Substitutions in a minibinder designed against GreA

The target is GreA, a transcription elongation factor from Actinomycetota. Its binding site combines strands, loops and short stretches of helix, with a hydrophobic patch bordered by arginines.

Target sequence: MTAENTADQTWLTPQAFERLSKELEHLSGPGRTEIAERIEAARDEGDLKENGGYHAAREEQGKLEARIRELEHLLQNANVSEPDGDESTVTPGKLVTLKMGRRKIEFLLGSREIISEEEKIDVFSEKSPLGAAVNGKKVGDKVEYEAPNGRTIEVTIESAKAY

Starting binder: IRRRELIRLLKERLAELYNGNREEFDELFEKFEEEVGESDDDDDDDRDFFYFFYDNIIYYLKQGDTDRVVELIKMFASLA

All structures and outcomes here are computed, with no affinity measurements behind them. Substituted residues always belong to the binder, and residues numbered 100 or above to the target.

Initially, the binder's third helix sets Phe52 against the target's Met100, Ile105, Leu130 and Tyr145, while its Asp43, Asp46 and Asp48 pair with arginines. Its fourth helix lies over Phe124. Each step is compared with the reference, the best design so far.

The first step puts isoleucine in place of Phe49 and glutamine in place of Asp55, and the predicted effect on affinity is detrimental. In the reference, Phe49 rests on Arg103, and Asp55 lies against Pro129 and Pro148 while hydrogen bonding to Tyr145. The variant cannot be placed reliably on the target, so the cause is unresolved.

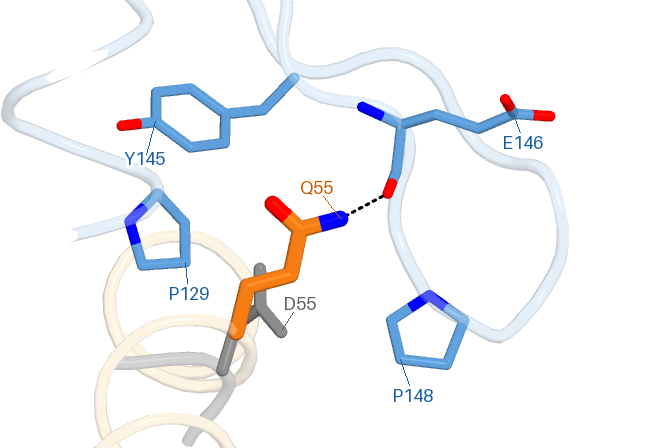
Glutamine (orange) in place of Asp55 (gray), with target residues Pro129, Tyr145, Glu146 and Pro148 in blue. Each close-up shows one of several predicted models, with close polar atoms joined by dashes; some don't hold up in repeat predictions, and the text doesn't count them.

With arginine in place of Asp46 and aspartate in place of Asn56, the modelled complex seems about as tightly bound. Position 46 loses its salt bridges to Arg102 and Arg103, although the binder's Asp45 gains a hydrogen bond to the Arg102 backbone. Asp56 keeps asparagine's bond to the Leu130 backbone and trades Tyr145 for Ser128 as its other partner. Gains may offset losses, and the reference stands.

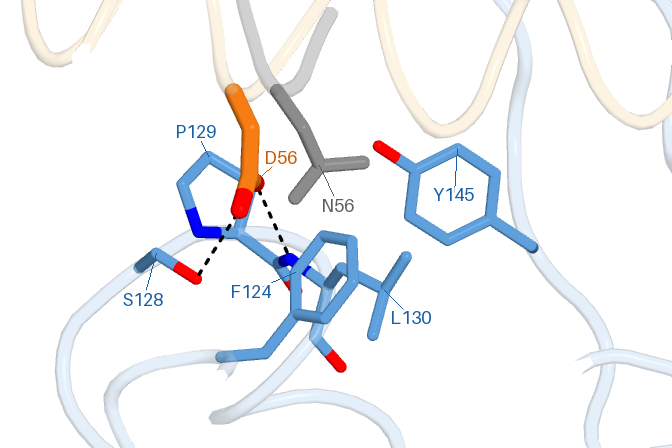
Aspartate in place of Asn56, near the target's Phe124, Ser128, Leu130 and Tyr145.

For the variant with glutamate in place of Gly37 and tryptophan in place of Tyr59, predicted binding improves. Trp59 retains tyrosine's contacts with Lys127, Ser128 and Pro129 and also reaches Ser125, so its broader ring plausibly covers this surface better. The binder's Arg68 also shifts from Val123 to Arg112. Position 37 makes no lasting contact, though glutamate could stabilize its helix better than glycine. Both substitutions enter the reference.

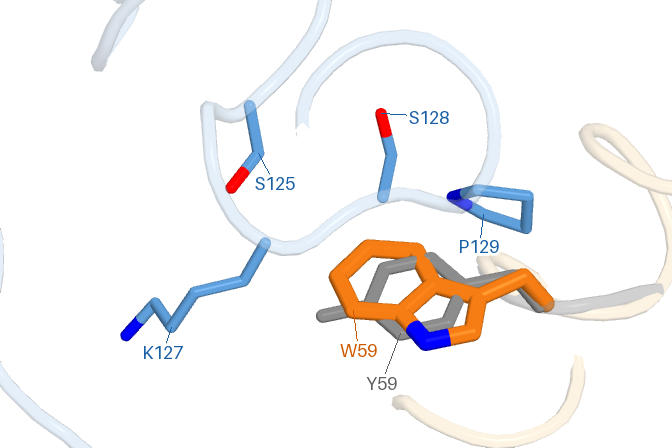
Tryptophan in place of Tyr59, beside the target's Ser125, Lys127, Ser128 and Pro129.

Computed binding under leucine in place of Phe49 and aspartate in place of Ala80 is essentially preserved. Leucine meets Met100 and Arg103 as phenylalanine does, suggesting that an aromatic ring is not required. A backbone hydrogen bond to Arg103 passes from binder residue 79 to 80. Neither substitution is kept.

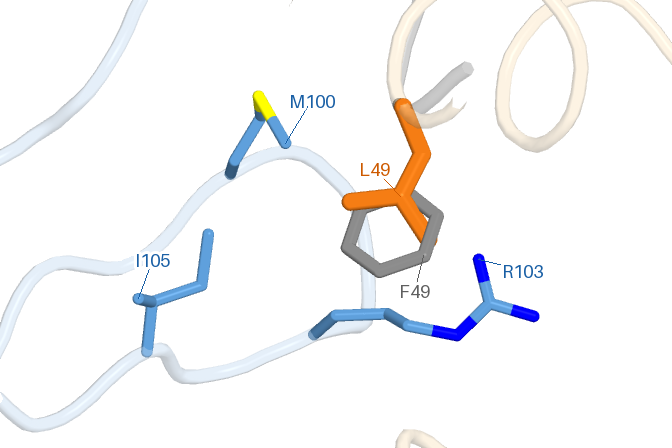
Leucine in place of Phe49, with the target's Met100, Arg103 and Ile105.

Next come leucine in place of Trp59, methionine in place of Tyr60 and glutamate in place of Arg68, with a strongly detrimental predicted effect. No dependable complex emerges. The variant removes both the tryptophan ring and the tyrosine that hydrogen bonds to the Ser125 backbone, while reversing a charge near Arg112. These effects cannot be separated here.

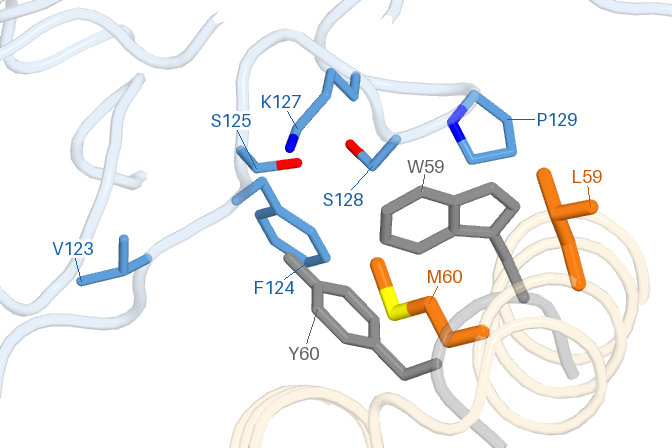
Leucine in place of Trp59 and methionine in place of Tyr60, near the target's Ser125, Lys127, Ser128 and Pro129.

With threonine in place of Tyr51, serine in place of Asn56 and alanine in place of Leu79, the modelled complex seems more loosely bound. Thr51 touches Ile153 instead of Pro148 and Asn149. Ser56 still meets Phe124 but appears too short to hydrogen bond to Leu130 and Tyr145. Position 79 also loses its backbone bond to Arg103, and the reference is retained.

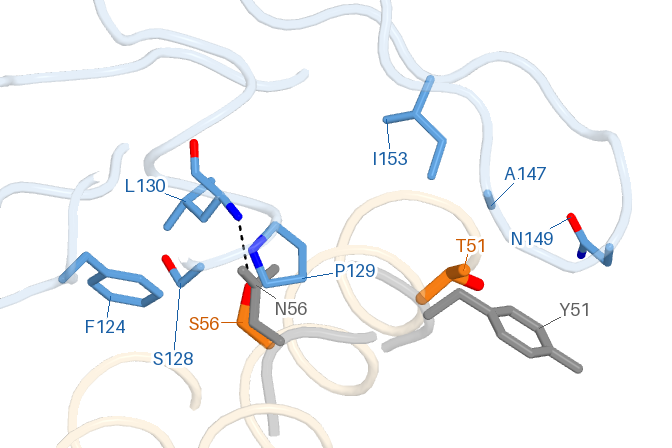
Serine in place of Asn56 and threonine in place of Tyr51, with the target's Phe124, Leu130, Asn149 and Ile153.

For the variant with lysine in place of Arg47 and leucine in place of Phe52, binding is predicted to improve. Arg47 only grazes Asn149, and lysine finds no consistent partner. Leu52 keeps Met100 and Leu130 but lacks phenylalanine's contacts with Ile105 and Tyr145 in this model. The contacts do not explain the gain, although leucine may fit the patch more comfortably. This variant becomes the reference.

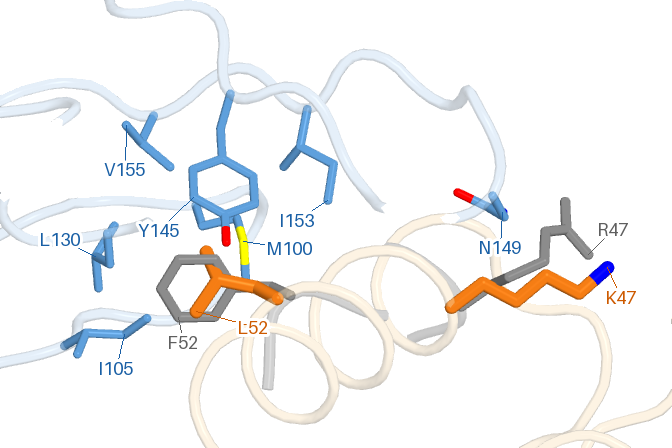
Leucine in place of Phe52 and lysine in place of Arg47, with the target's Met100, Ile105, Leu130, Tyr145 and Asn149.

Predicted binding under tyrosine in place of Asp45, tryptophan in place of Phe49 and tyrosine in place of Asn56 is severely impaired. All three side chains grow, and the binder finds no credible position. Crowding is plausible at position 56, where asparagine already fits among Phe124, Pro129 and Leu130.

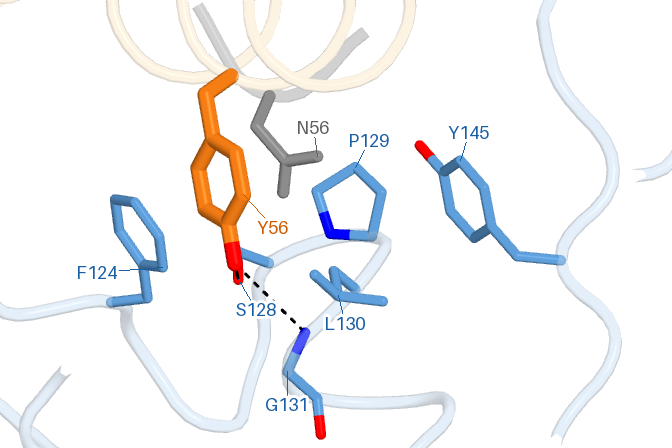
Tyrosine in place of Asn56, among the target's Phe124, Pro129, Leu130 and Tyr145.

The expected effect of asparagine in place of Tyr51, histidine in place of Asn56 and arginine in place of Tyr60 is strongly detrimental. The replaced residues supply packing on Asn149 and hydrogen bonds to Leu130, Tyr145 and Ser125. The modelled complex is too uncertain to show which of these survive, and the reference stays.

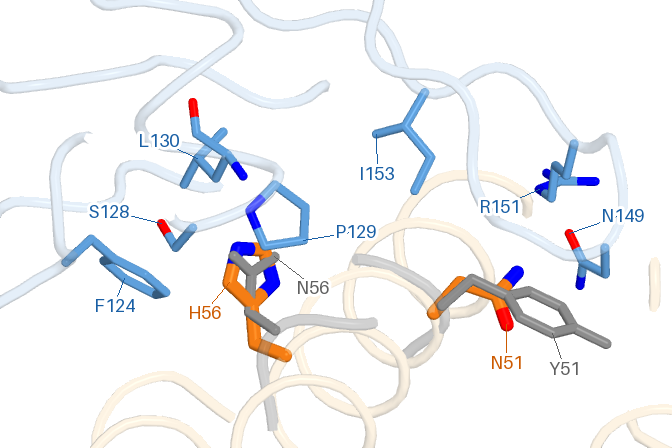
Histidine in place of Asn56 and asparagine in place of Tyr51, near the target's Phe124, Leu130 and Asn149.

With asparagine in place of Asp46, glutamine in place of Asn56 and phenylalanine in place of Tyr60, the computed complex seems more loosely bound. Gln56 reproduces asparagine's contacts. However, neutral Asn46 exchanges its salt bridges for a hydrogen bond to Arg103, and Phe60, lacking a hydroxyl, rests on Ser128 without bonding to Ser125. Trp59 also leaves Ser125, so disruption there may contribute.

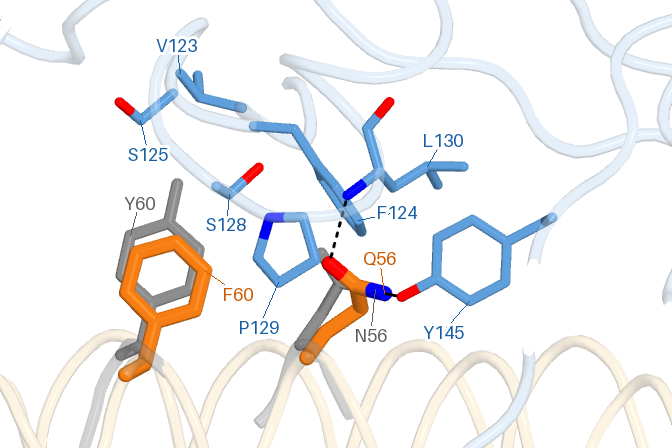
Glutamine in place of Asn56 and phenylalanine in place of Tyr60, with the target's Phe124, Ser125, Ser128, Leu130 and Tyr145.

For the variant with histidine in place of Tyr51, phenylalanine in place of Asn56 and tyrosine in place of Trp59, predicted binding deteriorates sharply. His51 adds a hydrogen bond to Asn149, but Phe56 cannot form those to Leu130 and Tyr145. Tyr59 covers only Ser128 and Pro129, losing Ser125 and Lys127. These losses apparently outweigh the new bond.

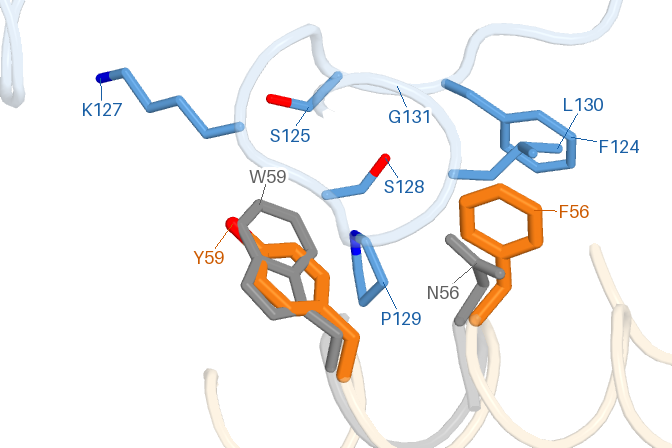
Phenylalanine in place of Asn56 and tyrosine in place of Trp59, with the target's Phe124, Ser125, Lys127, Pro129 and Leu130.

Modelled binding under glutamate in place of Asp43 and leucine in place of Ala80 is roughly preserved. Glu43 loses the salt bridge to Arg102, while Leu80, like alanine, only brushes Arg103. This loop salt bridge seems dispensable, perhaps because the binder's Asp46 also engages Arg102. The reference is unchanged.

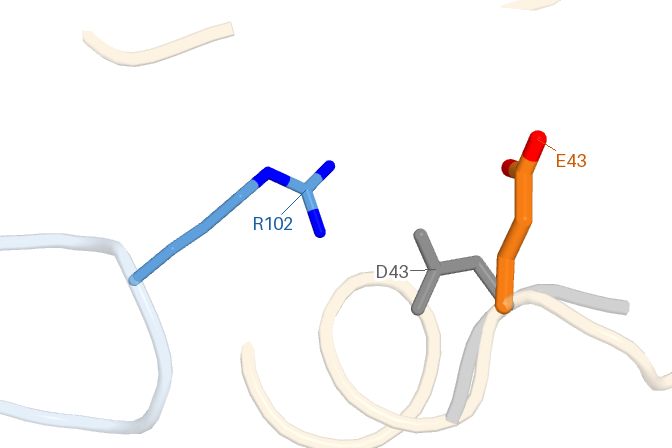
Glutamate in place of Asp43, with the target's Arg102.

Methionine in place of Leu52, tryptophan in place of Tyr60 and tyrosine in place of Ala80 have a strongly detrimental predicted effect. Met52 retains Met100 and Leu130 and adds Tyr145, while position 80 remains marginal. Trp60 lies against Ser125 without tyrosine's hydrogen bond. That loss is a candidate cause, but the contacts hardly account for so large a decline.

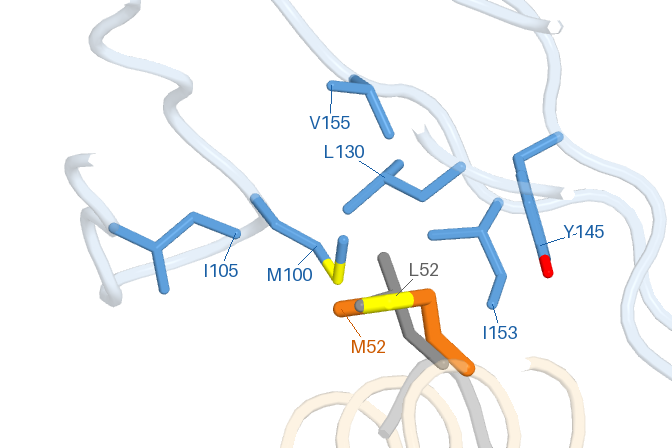
Methionine in place of Leu52, facing the target's Met100, Leu130 and Tyr145.

With lysine in place of Tyr60 and alanine in place of Leu79, the modelled complex seems much more loosely bound. Lys60 merely skims Val123 and makes no bond to Ser125. Ala79 loses the backbone bond to Arg103, and Leu52 parts from Met100. Although the binder's Phe76 now meets Phe124, the interface appears to loosen at several points.

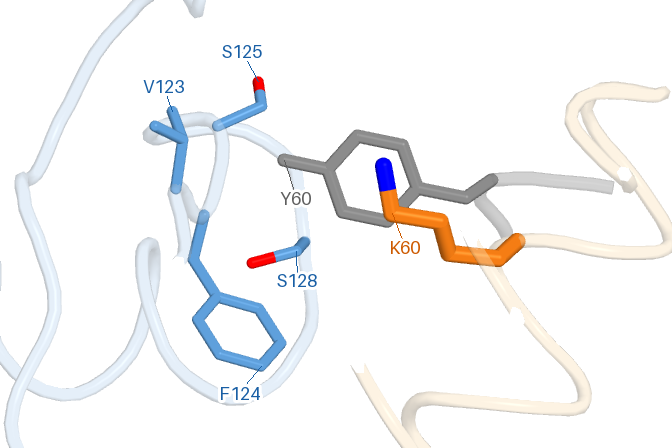
Lysine in place of Tyr60, near the target's Val123, Phe124 and Ser125.

For the variant with glutamate in place of Asp46 and aspartate in place of Leu52, predicted binding deteriorates greatly. Glu46 keeps its salt bridges to Arg102 and Arg103, which points toward position 52. Asp52 loses Leu130 and hydrogen bonds to Tyr145, while the binder's Asp55 loses its own bond to that residue. Placing a charge in the hydrophobic patch is probably costly.

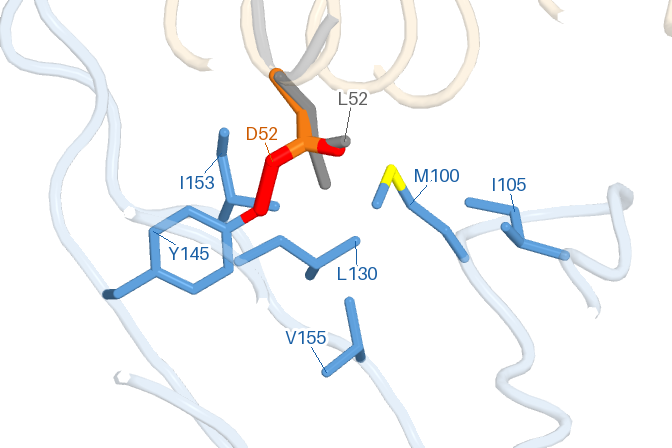
Aspartate in place of Leu52, with the target's Met100, Leu130 and Tyr145.

Computed binding under alanine in place of Glu35, serine in place of Asp48 and glutamate in place of Arg68 is greatly improved. Glu68 turns a like-charge approach to Arg112 into a salt bridge, the most evident explanation, though it is not tested alone. Its presence in the fifth step suggests that the decline there arose at positions 59 and 60. Ser48 stays on Ile153 but gives up the salt bridge to Arg151, and position 35 remains off the interface. The binder's Phe53 gains Phe124, while its Asp65 nears the like-charged target residue Glu70. All three substitutions are carried forward.

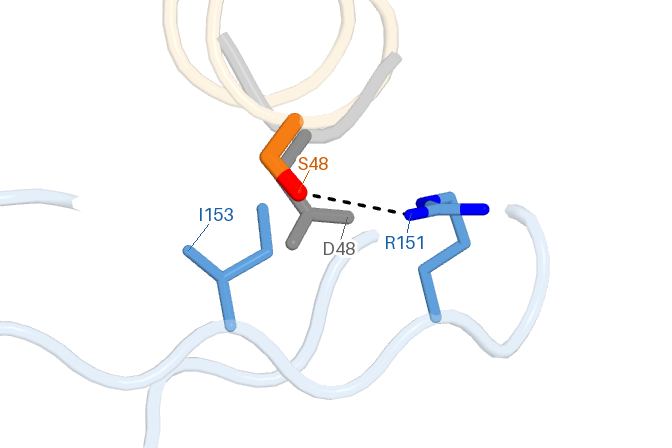
Serine in place of Asp48, beside the target's Arg151 and Ile153.

The predicted effect of tyrosine in place of Phe49 and glutamate in place of Trp59 is strongly detrimental. Tyr49 keeps Met100 and Arg103 and adds Ile105. Glu59 retains only Pro129, abandoning Ser125, Lys127 and Ser128, so loss of the broad ring is the likelier cause. The reference holds.

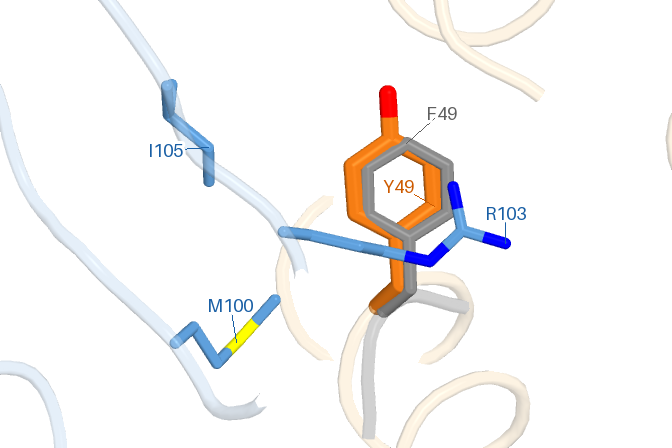
Tyrosine in place of Phe49, with the target's Met100, Arg103 and Ile105.

With glutamate in place of Asp45, glutamine in place of Leu52 and isoleucine in place of Phe53, the modelled complex seems far more loosely bound. Glu45 touches Gly101 but loses the salt bridge and hydrogen bonds that Asp45 makes with Arg102 and Arg103 in the current reference. Gln52 meets Met100, Leu130 and Tyr145, as leucine now does, but brings a polar amide into the patch. Ile53 loses Phe124, and Asn56 no longer bonds to Tyr145. Any of these could contribute.

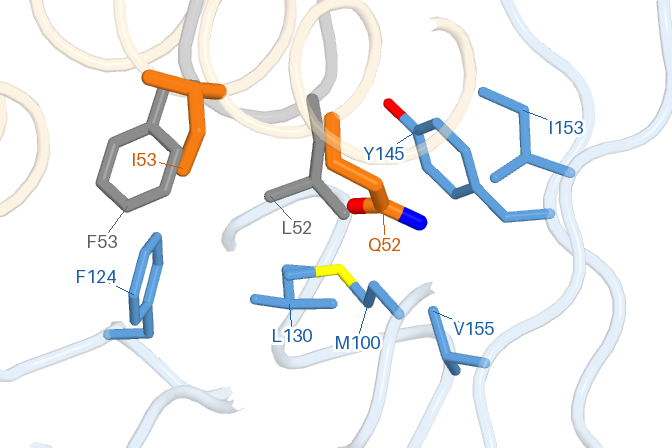
Glutamine in place of Leu52 and isoleucine in place of Phe53, with the target's Met100, Phe124, Leu130 and Tyr145.

The best design overall comes from the sixteenth step and carries Ala35, Glu37, Lys47, Ser48, Leu52, Trp59 and Glu68. Its interface is modelled with confidence, and its predicted binding far exceeds that of the starting binder.

Final binder: IRRRELIRLLKERLAELYNGNREEFDELFEKFEEAVEESDDDDDDDKSFFYLFYDNIIWYLKQGDTDEVVELIKMFASLA

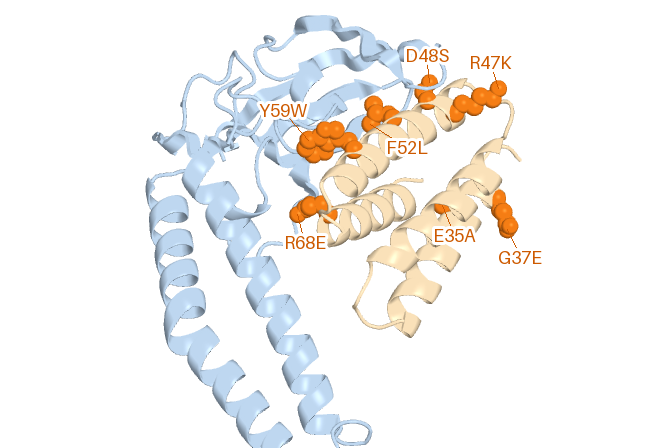
The final complex, with the target pale blue, the binder pale orange and side chains that differ from the start as orange spheres.

The predictions favor a hydrophobic center on the binder, with leucine at 52 against the target's Met100, Leu130 and Tyr145, phenylalanine or leucine at 49, and Phe53, Leu72 and Met75 over Phe124. Alongside it, they favor tryptophan at 59 across Ser125 to Pro129, tyrosine at 60 bonded to the Ser125 backbone, and Asp55 bonded to Tyr145. Position 56 suits a compact asparagine, or possibly aspartate, that reaches the Leu130 backbone. At the rim, they favor glutamate at 68 opposite Arg112 and acidic residues near Arg102 and Arg103, although the salt bridges from positions 43, 46 and 48 can each be lost without a net predicted penalty. Since every step combines substitutions, these assignments remain inferences. On that basis, the changes to avoid are polar or charged residues at 52, rings at 56, smaller side chains at 59 and any of the tested replacements for Tyr60.